# Designing a minibinder against a Moorena helix-turn-helix protein

The target was a helix-turn-helix domain-containing protein from the cyanobacterium Moorena. Its binding site was largely helical, a hydrophobic surface bordered by charged side chains.

Target sequence: MPKKRSTDHAIYYQRYLDRLAQLAGNKPTRPKSYPRPLTDLDRILIQMYSHWQLAMTPKEFISKWEVSREDIALICSRSISTVNSWFAGTKRYKAPAAEVLRHLALMDFLLENFDAIPRELLERLCGNNLEGYSP

Starting binder, with 84 residues and four helices: MKEIIKKIIKLISEMIKSGGKGGSASDLVAILREALKEAAEENPSLFEFASKSLERAKKRNDHRQAEVAAFFLSILLEVEEENQ

Structure prediction before any mutation:
């Protein structure tokens, strides 16, 4: 068996699932059945992050969340003039940077899962600005 | 659209501005890596959150959400290796 590089990530992922089950008080008597086993699709998805394919366009984001261009400017830390160029026609159009596309994809994920985000993660992301987030 | 969504957007966006060590929003990956590293040592629920998010995205056939959840998992795996 000359190479097993792709299975190394699966082993680490499985270890994390086993640890989580132990800390939750569940018995990991059947680790491959209790912790969710990694599928081939899971491994492919984990590998794909290394290519930075996390992308969501400003047009997709506005359509999904029905927010304003000012909201996009706030999210992406760009001027409203820059944001307007992302929606302009023809000669005034300027494509969003890859970093903007990645940022919108990550914000989309946080919004979709906002009610499930662990408090500890929110505290580290928000610092001391959690006053507006009340359980 | 709901005012709640706008409040969440403002909360998260302002958090990135202030929590990014005075950096730009372009550092979100670095901010997430740091936050995940610090929080994971205190609470294993982060791994469960990412794993459940991946499972939910797969059931919905939502490829973008699945990729982001897998990205979170890859960071958690990477942090665990570095802590060895």
């Amino acid at each position: 068996m000359p190479k097993k590089r792709s299975t190394d990530h699966a082993i680490y992922y499985q270890r994390y699932l086993d640890r989580l089950a132990q800390l939750a008080g569940n018995k990991p008597t059947r680790p491959k059945s209790y912790p969710r086993p990694l599928t081939d699709l899971d491994r492919i998805l984990i590998q794909m992050y290394s290519h930075w394919q996390l992308a969501m366009t400003p047009k997709e984001f506005i359509s999904k969340w029905e927010v304003s261009r000012e909201d996009i400017a706030l999210i992406c830390s760009r001027s409203i003039s820059t944001v307007n160029s992302w929606f302009a026609g023809t000669k005034r159009y300027k494509a969003p940077a890859a970093e903007v596309l990645r940022h919108l994809a990550l914000m989309d994920f946080l919004l979709e899962n906002f009610d499930a985000i662990p408090r500890e993660l929110l505290e580290r992301l928000c610092g001391n600005n959690l006053e507006g987030y009340s359980p | 659209m709901k005012e709640i969504i706008k409040k969440i957007i403002k909360l998260i966006s302002e958090m990135i501005k202030s929590g990014g060590k005075g950096g730009s929003a372009s550092d979100l990956v670095a901010i997430l890596r740091e936050a995940l590293k610090e929080a994971a040592e205190e609470n294993p629920s982060l791994f469960e959150f990412a794993s459940k998010s991946l499972e939910r995205a797969k059931k919905r056939n939502d490829h973008r959400q699945a990729e982001v959840a897998a990205f979170f998992l890859s960071i958690l795996l990477e942090v665990e290796e570095e802590n060895q």

All structures and effects on binding described here were computed, and none was tested experimentally. Each candidate introduced mutations into the parent, the best binder up to that point, and was compared with it.

## 1. Met15 to Leu, Ala25 to Met, Gln65 to Ile

With these mutations introduced, binding was predicted to weaken. In the parent, Gln65 in helix 4 hydrogen-bonded to target Asp108 and Asn113, Met15 in helix 1 lay against target Leu125 and Cys126, and loop residue Ala25 had no regular partner. Isoleucine's side chain cannot form hydrogen bonds, a plausible cost, but the candidate could not be placed reliably on the target.

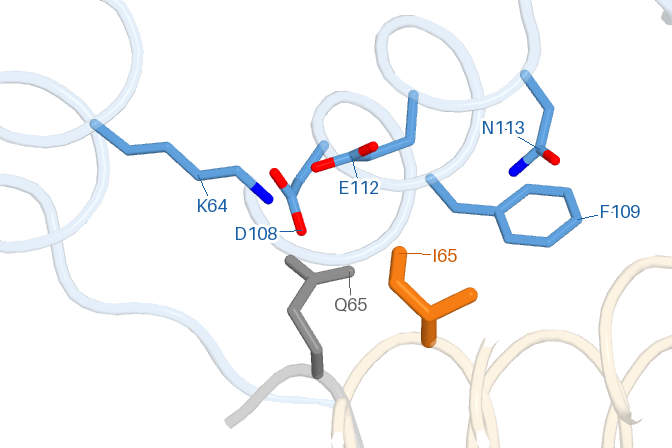
Gln65 to Ile near target Asp108, Phe109 and Asn113, with the old side chain gray, the new one orange and target residues blue. The close-ups each come from a single predicted structure, whose polar contacts are dashed; the text counts only contacts that most of the models share.

## 2. Ile5 to Tyr, Phe49 to Val, Gln65 to His

The computed verdict on this trio was much weaker binding. Ile5 in helix 1 had touched target Trp65, while Phe49 in helix 3 had covered a patch including target Phe109, Ile117 and Pro118. Histidine may also have failed to reproduce the hydrogen bonds of Gln65. No dependable complex emerged, and the three effects could not be separated.

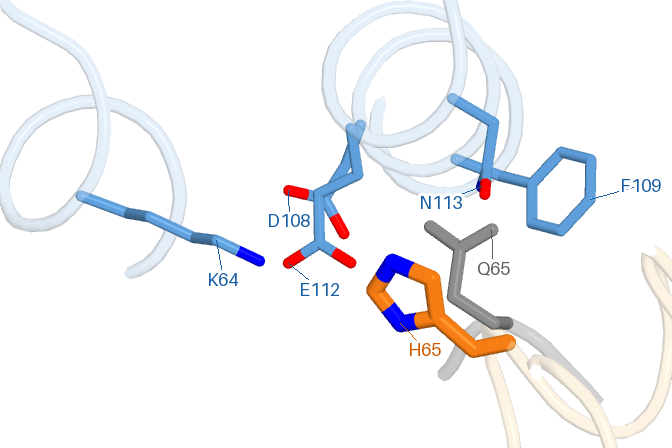
Gln65 to His beside target Asp108, Glu112 and Asn113.

## 3. Leu73 to Tyr, Glu80 to Asp

On this prediction, the pair made binding weaker. Neither helix 4 residue had consistently touched the target, and the candidate's placement was uncertain, so the contacts did not explain the loss.

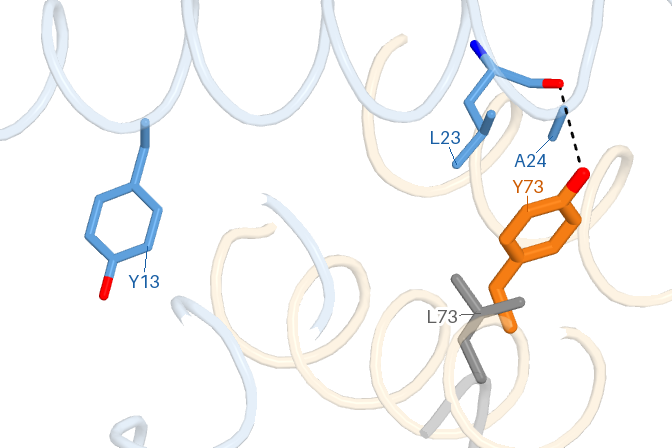
Leu73 to Tyr with target Tyr13, Leu23 and Ala24.

## 4. Glu81 to Asn

When this mutation was introduced, predicted binding stayed about the same, and the parent was kept. The binder shifted, but neither side chain at this helix 4 position engaged the target steadily, which probably made the charge dispensable here.

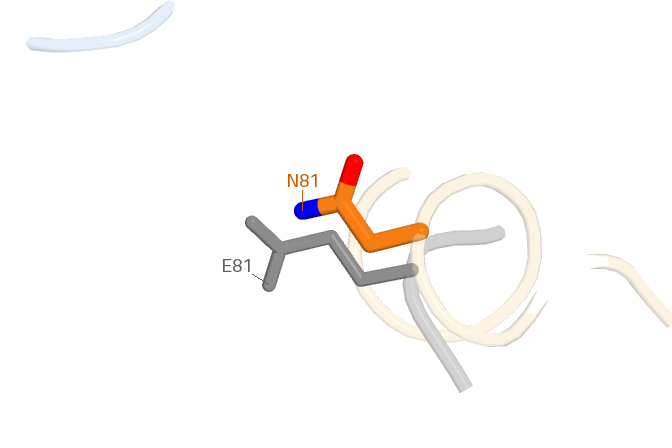
Glu81 to Asn, with the parent overlaid on the new pose and no target residue near enough to draw.

## 5. Ser26 to Glu, Arg56 to Met, Ala69 to Glu

The modeled verdict on this set was a large loss of binding, with no trustworthy pose. Loop residue Ser26 and helix 3 residue Arg56 had only grazed target Glu99 and Asn113, respectively. Ala69 in helix 4 had rested on target Phe109, where a longer, charged side chain may have fitted poorly.

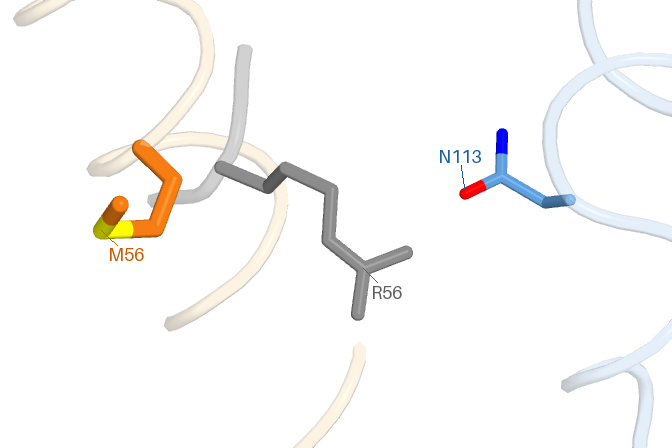
Arg56 to Met near target Asn113, overlaid on the parent's pose.

## 6. Ala35 to Leu, Asn43 to Tyr, Glu81 to Val

By this estimate, these mutations weakened binding. Ala35 in helix 2 had sat against target Arg124 and Leu125, loop residue Asn43 had hydrogen-bonded to target Glu120, and Glu81 had lacked a steady partner. Extra bulk at the first two positions might have disturbed the fit, though the new arrangement was too uncertain to tell.

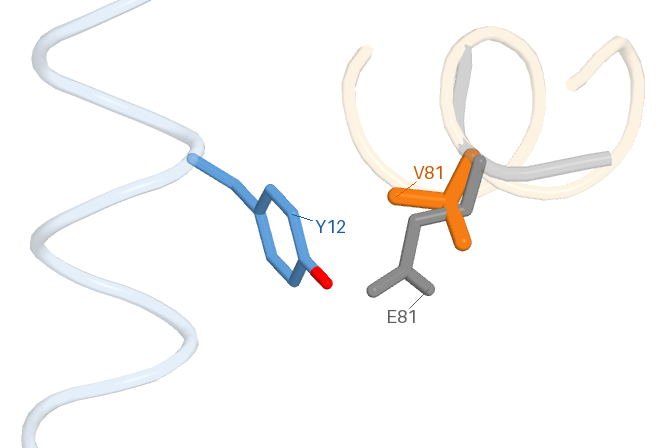
Glu81 to Val with target Tyr12, overlaid on the parent's pose.

## 7. Glu3 to Met, Ile8 to Phe, Met15 to Gln

With these helix 1 mutations in place, binding was predicted to improve. Ile8 had touched target Leu111 and Phe114. In a shifted pose, Phe8 kept both and also reached target Leu110, Leu122 and Cys126. Met3 made no lasting contact, and Gln15 retained methionine's partners.

The larger ring probably filled this hydrophobic pocket better, although its effect was not isolated here. All three mutations were carried forward.

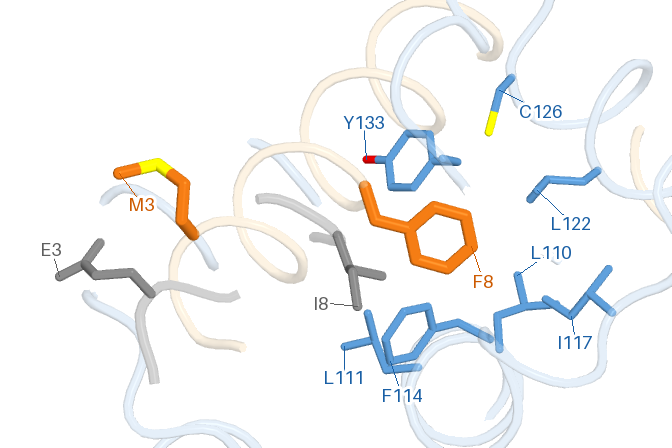
Ile8 to Phe and Glu3 to Met, with target Leu110, Leu111, Phe114, Leu122 and Cys126.

## 8. Ala35 to Ser, Phe71 to Lys

The predicted verdict on this pair was far poorer binding, and no reliable complex was found. Phe71 in helix 4 had lain against target Leu54 and Leu106, and Ala35 against target Arg124. Burying a charge among leucines is costly, which made lysine the likelier cause, though serine could have contributed.

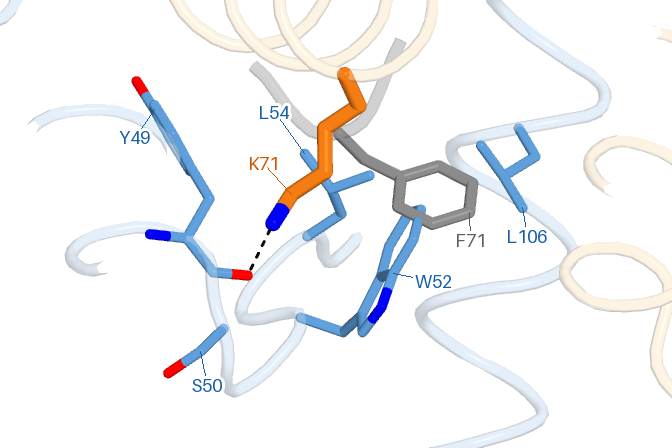
Phe71 to Lys with target Tyr49, Trp52, Leu54 and Leu106.

## 9. Lys7 to Ile, Ala25 to Tyr, Asn83 to Trp

On this prediction, the mutations made little difference to binding, and the parent stayed. Ile7 in helix 1 settled against target Tyr133, which lysine had only brushed, and Trp83 at the end of helix 4 newly reached target Arg30. Tyr25, like alanine, hardly met the target. Binder Glu81 lost a salt bridge to target Arg43, perhaps offsetting these peripheral gains.

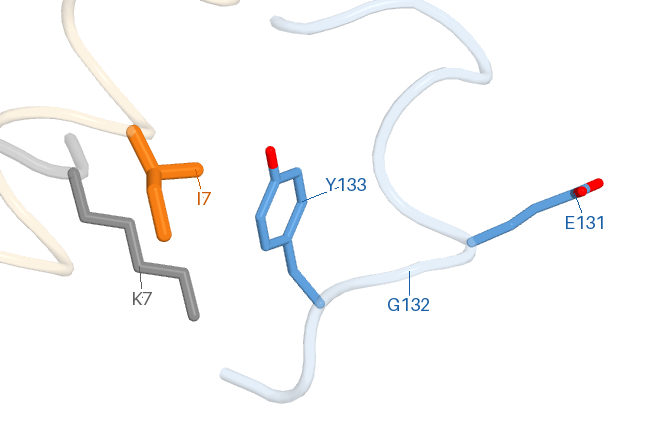
Lys7 to Ile beside target Glu131, Gly132 and Tyr133.

## 10. Leu11 to Gly, Phe49 to Tyr, Phe72 to Trp

Once these mutations were introduced, predicted binding fell sharply and the pose became uncertain. Leu11 had contacted target Cys126 and Asn129, while Phe49 and helix 4 residue Phe72 had both met target Phe109. Glycine may have removed packing and loosened helix 1, and the enlarged aromatics may have crowded their shared partner.

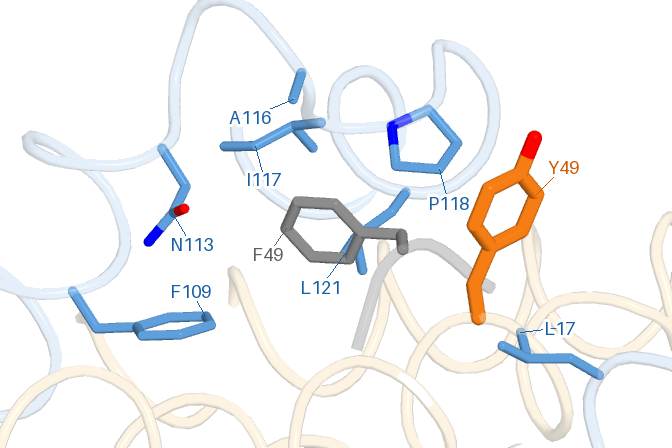
Phe49 to Tyr, overlaid on the parent's pose, with target Phe109, Asn113, Ile117 and Pro118.

## 11. Ala69 to Leu, Ala70 to Leu

The computed verdict on these helix 4 mutations was greatly worsened binding. Ala69 had lightly touched target Phe109, and Ala70 had rested on target Tyr49. No convincing pose resulted, but the outcome suggested too little room for leucine at one or both positions, despite its hydrophobicity.

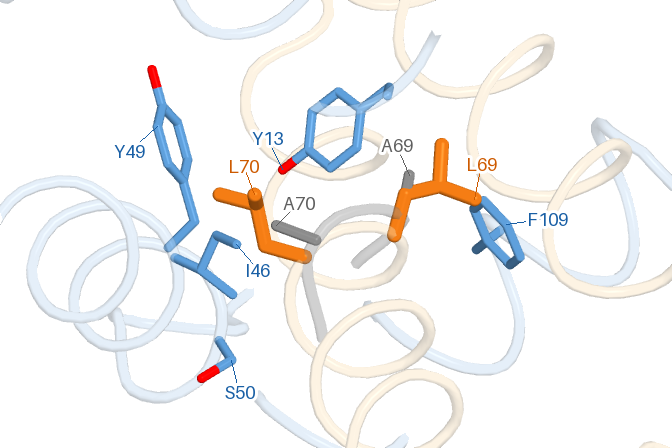
Ala69 to Leu and Ala70 to Leu, overlaid on the parent's pose, with target Tyr49 and Phe109.

## 12. Ile5 to Glu, Ser53 to Gly, Glu67 to Asp

According to the prediction, this combination strengthened binding. Position 5 exchanged target Trp65 and Leu111 for Phe114. Gly53 in helix 3 gave up serine's hydrogen bond to target Asn113, and position 67 in helix 4 left target Trp52 to skim Gln53 and Leu54.

These local changes did not explain the gain. The binder also moved, however, bringing its Met1 onto target Trp65 and its Ile4 and Lys7 onto target Leu130, which may have outweighed the losses. This candidate became the parent.

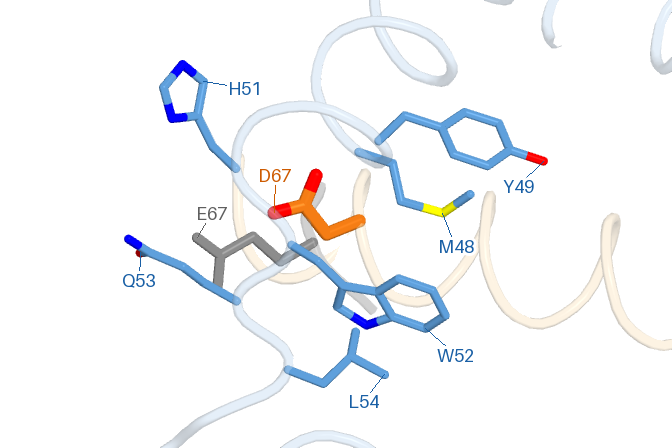
Glu67 to Asp near target Trp52, Gln53 and Leu54.

## 13. Phe49 to Val, Gly53 to Ile, Arg56 to Gln

With these helix 3 mutations, binding was expected to stay about the same. Val49 kept only target Pro118 from the ring's broad patch, and Gln56 lost arginine's hydrogen bonds to target Asn113 and the backbone of Glu112. Ile53, however, pressed against target Phe109 and Asn113, possibly replacing some of the missing bulk. The parent was retained.

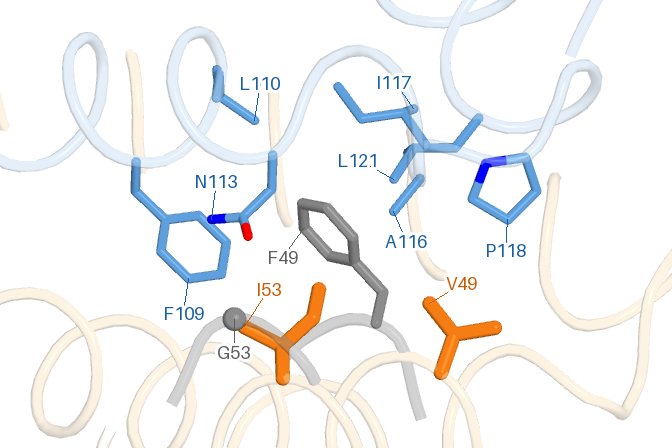
Phe49 to Val and Gly53 to Ile, with target Phe109, Asn113 and Pro118.

## 14. Val29 to Glu

The modeled verdict on this single mutation was improved binding. Valine in helix 2 had simply leaned on target Arg102, whereas glutamate formed a salt bridge with it. Binder Asp27 lost its own bridge to that arginine, suggesting that position 29 presented a negative charge more effectively. Glu29 was carried forward.

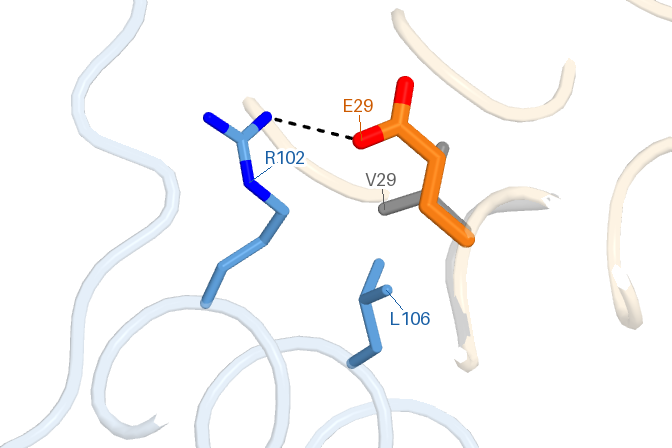
Val29 to Glu beside target Arg102 and Leu106.

## 15. Glu5 to Asn, Lys17 to Pro, Ala35 to Val

On this prediction, the trio made binding weaker. Asn5 largely lost glutamate's packing against target Leu111 and Phe114, and position 35 moved from target Leu125 to Leu121 and Arg124. Pro17 lost a faint contact with target Ser77 and may have distorted helix 1. The binder shifted, and its Met1 left target Trp65 and Val67, but no single mutation could be blamed.

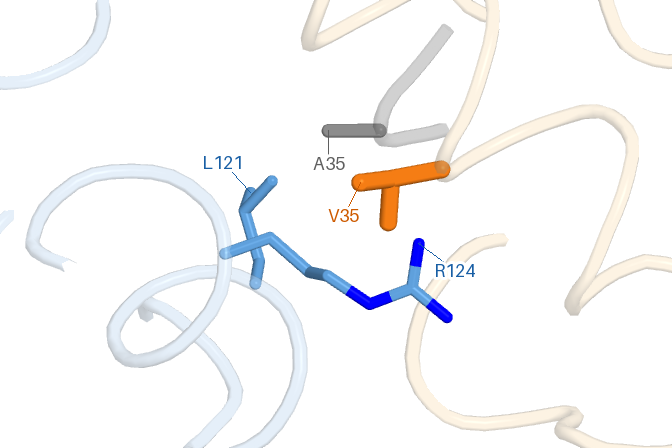
Ala35 to Val near target Leu121 and Arg124, with the parent overlaid on the new pose.

## 16. Ile31 to Leu, Asn43 to Asp

When this pair was introduced, predicted binding improved. Leu31 in helix 2 nestled against target Leu125, which isoleucine had scarcely reached. Asp43 stayed against target Glu120 but lost the hydrogen bond. Since neighboring acids are rarely favorable, leucine's different branching seemed the likelier benefit, though neither mutation was tried alone. Both passed into the new parent.

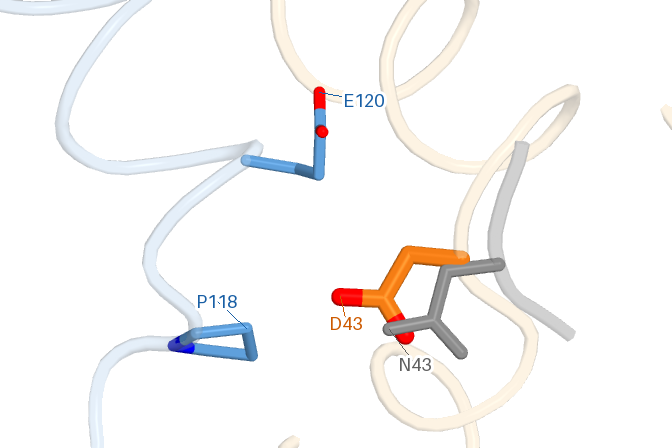
Asn43 to Asp with target Pro118 and Glu120.

## 17. Phe8 to Pro

The computed verdict on this mutation was much weaker binding. Phe8 had occupied a pocket lined by target Met107, Leu110, Phe114, Leu122, Leu125, Cys126 and Leu130. Proline touched only Phe114, and the binder shifted. It probably both emptied the pocket and disrupted helix 1, since proline lacks a backbone hydrogen-bond donor.

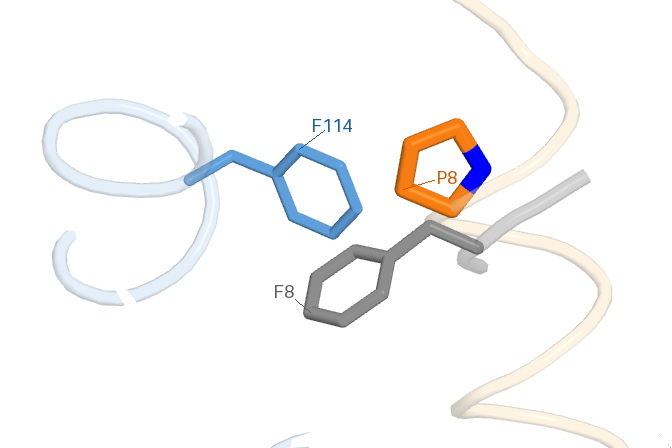
Phe8 to Pro beside target Phe114, with the parent overlaid on the new pose.

## 18. Phe8 to Leu, Leu54 to Met, Ala66 to Gln

By this estimate, these mutations weakened binding, and the parent stayed. In a shifted pose, Leu8 reached only target Leu111 and Phe114, as the original isoleucine had. Met54 in helix 3 lost contact with target Leu45, and position 66 in helix 4 remained unengaged. An underfilled pocket was a plausible cause, consistent with the other residues tried at position 8.

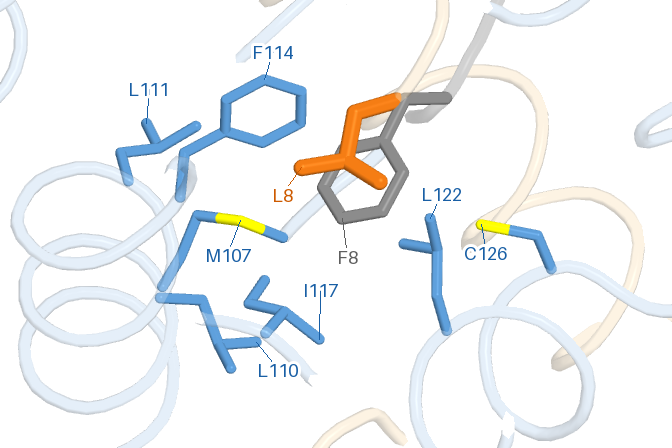
Phe8 to Leu with target Met107, Leu110, Leu111, Phe114 and Leu122.

## What the predictions favored

Candidate 16 was the best design, with far better predicted binding than the start. It combined Glu3 to Met, Ile5 to Glu, Ile8 to Phe, Met15 to Gln, Val29 to Glu, Ile31 to Leu, Asn43 to Asp, Ser53 to Gly and Glu67 to Asp.

Final sequence: MKMIEKKFIKLISEQIKSGGKGGSASDLEALLREALKEAAEEDPSLFEFASKGLERAKKRNDHRQADVAAFFLSILLEVEEENQ

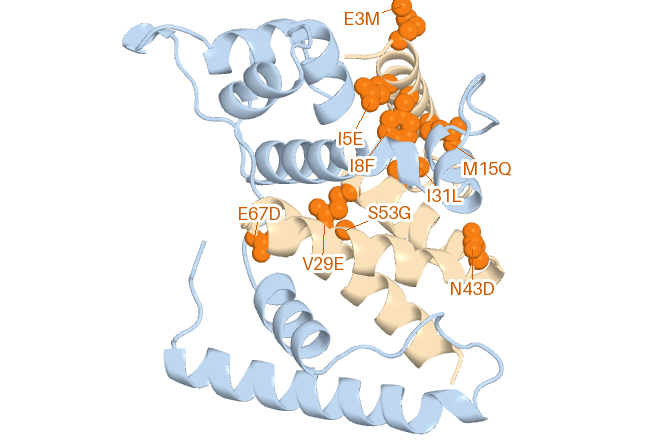
The final complex, with the target pale blue, the binder pale orange and side chains that differ from the start as orange spheres.

The predictions favored a well-filled hydrophobic center, most clearly a large aromatic side chain at binder position 8. Binder leucines 28, 31, 32 and 36 covered the surface around target Leu106, Met107, Leu121 and Leu125. Binder Phe71 met target Leu54 and Leu106, while binder Phe49 and Phe72 shared target Phe109, although valine at 49 was tolerated in a candidate with isoleucine at 53.

Around that center, the predictions favored complementary polar groups, especially an acid at binder position 29 facing target Arg102. The best design also kept binder Glu38 and Glu42 opposite target Arg124, binder Arg64 opposite target Glu60, and binder Gln65 hydrogen-bonded to target Asp108.

The clearest thing to avoid in the binder was proline at position 8. Combined mutations argued more tentatively against smaller aliphatic residues there, glycine at 11, replacing Gln65, enlarging Ala69 or Ala70, and placing a charge at 71.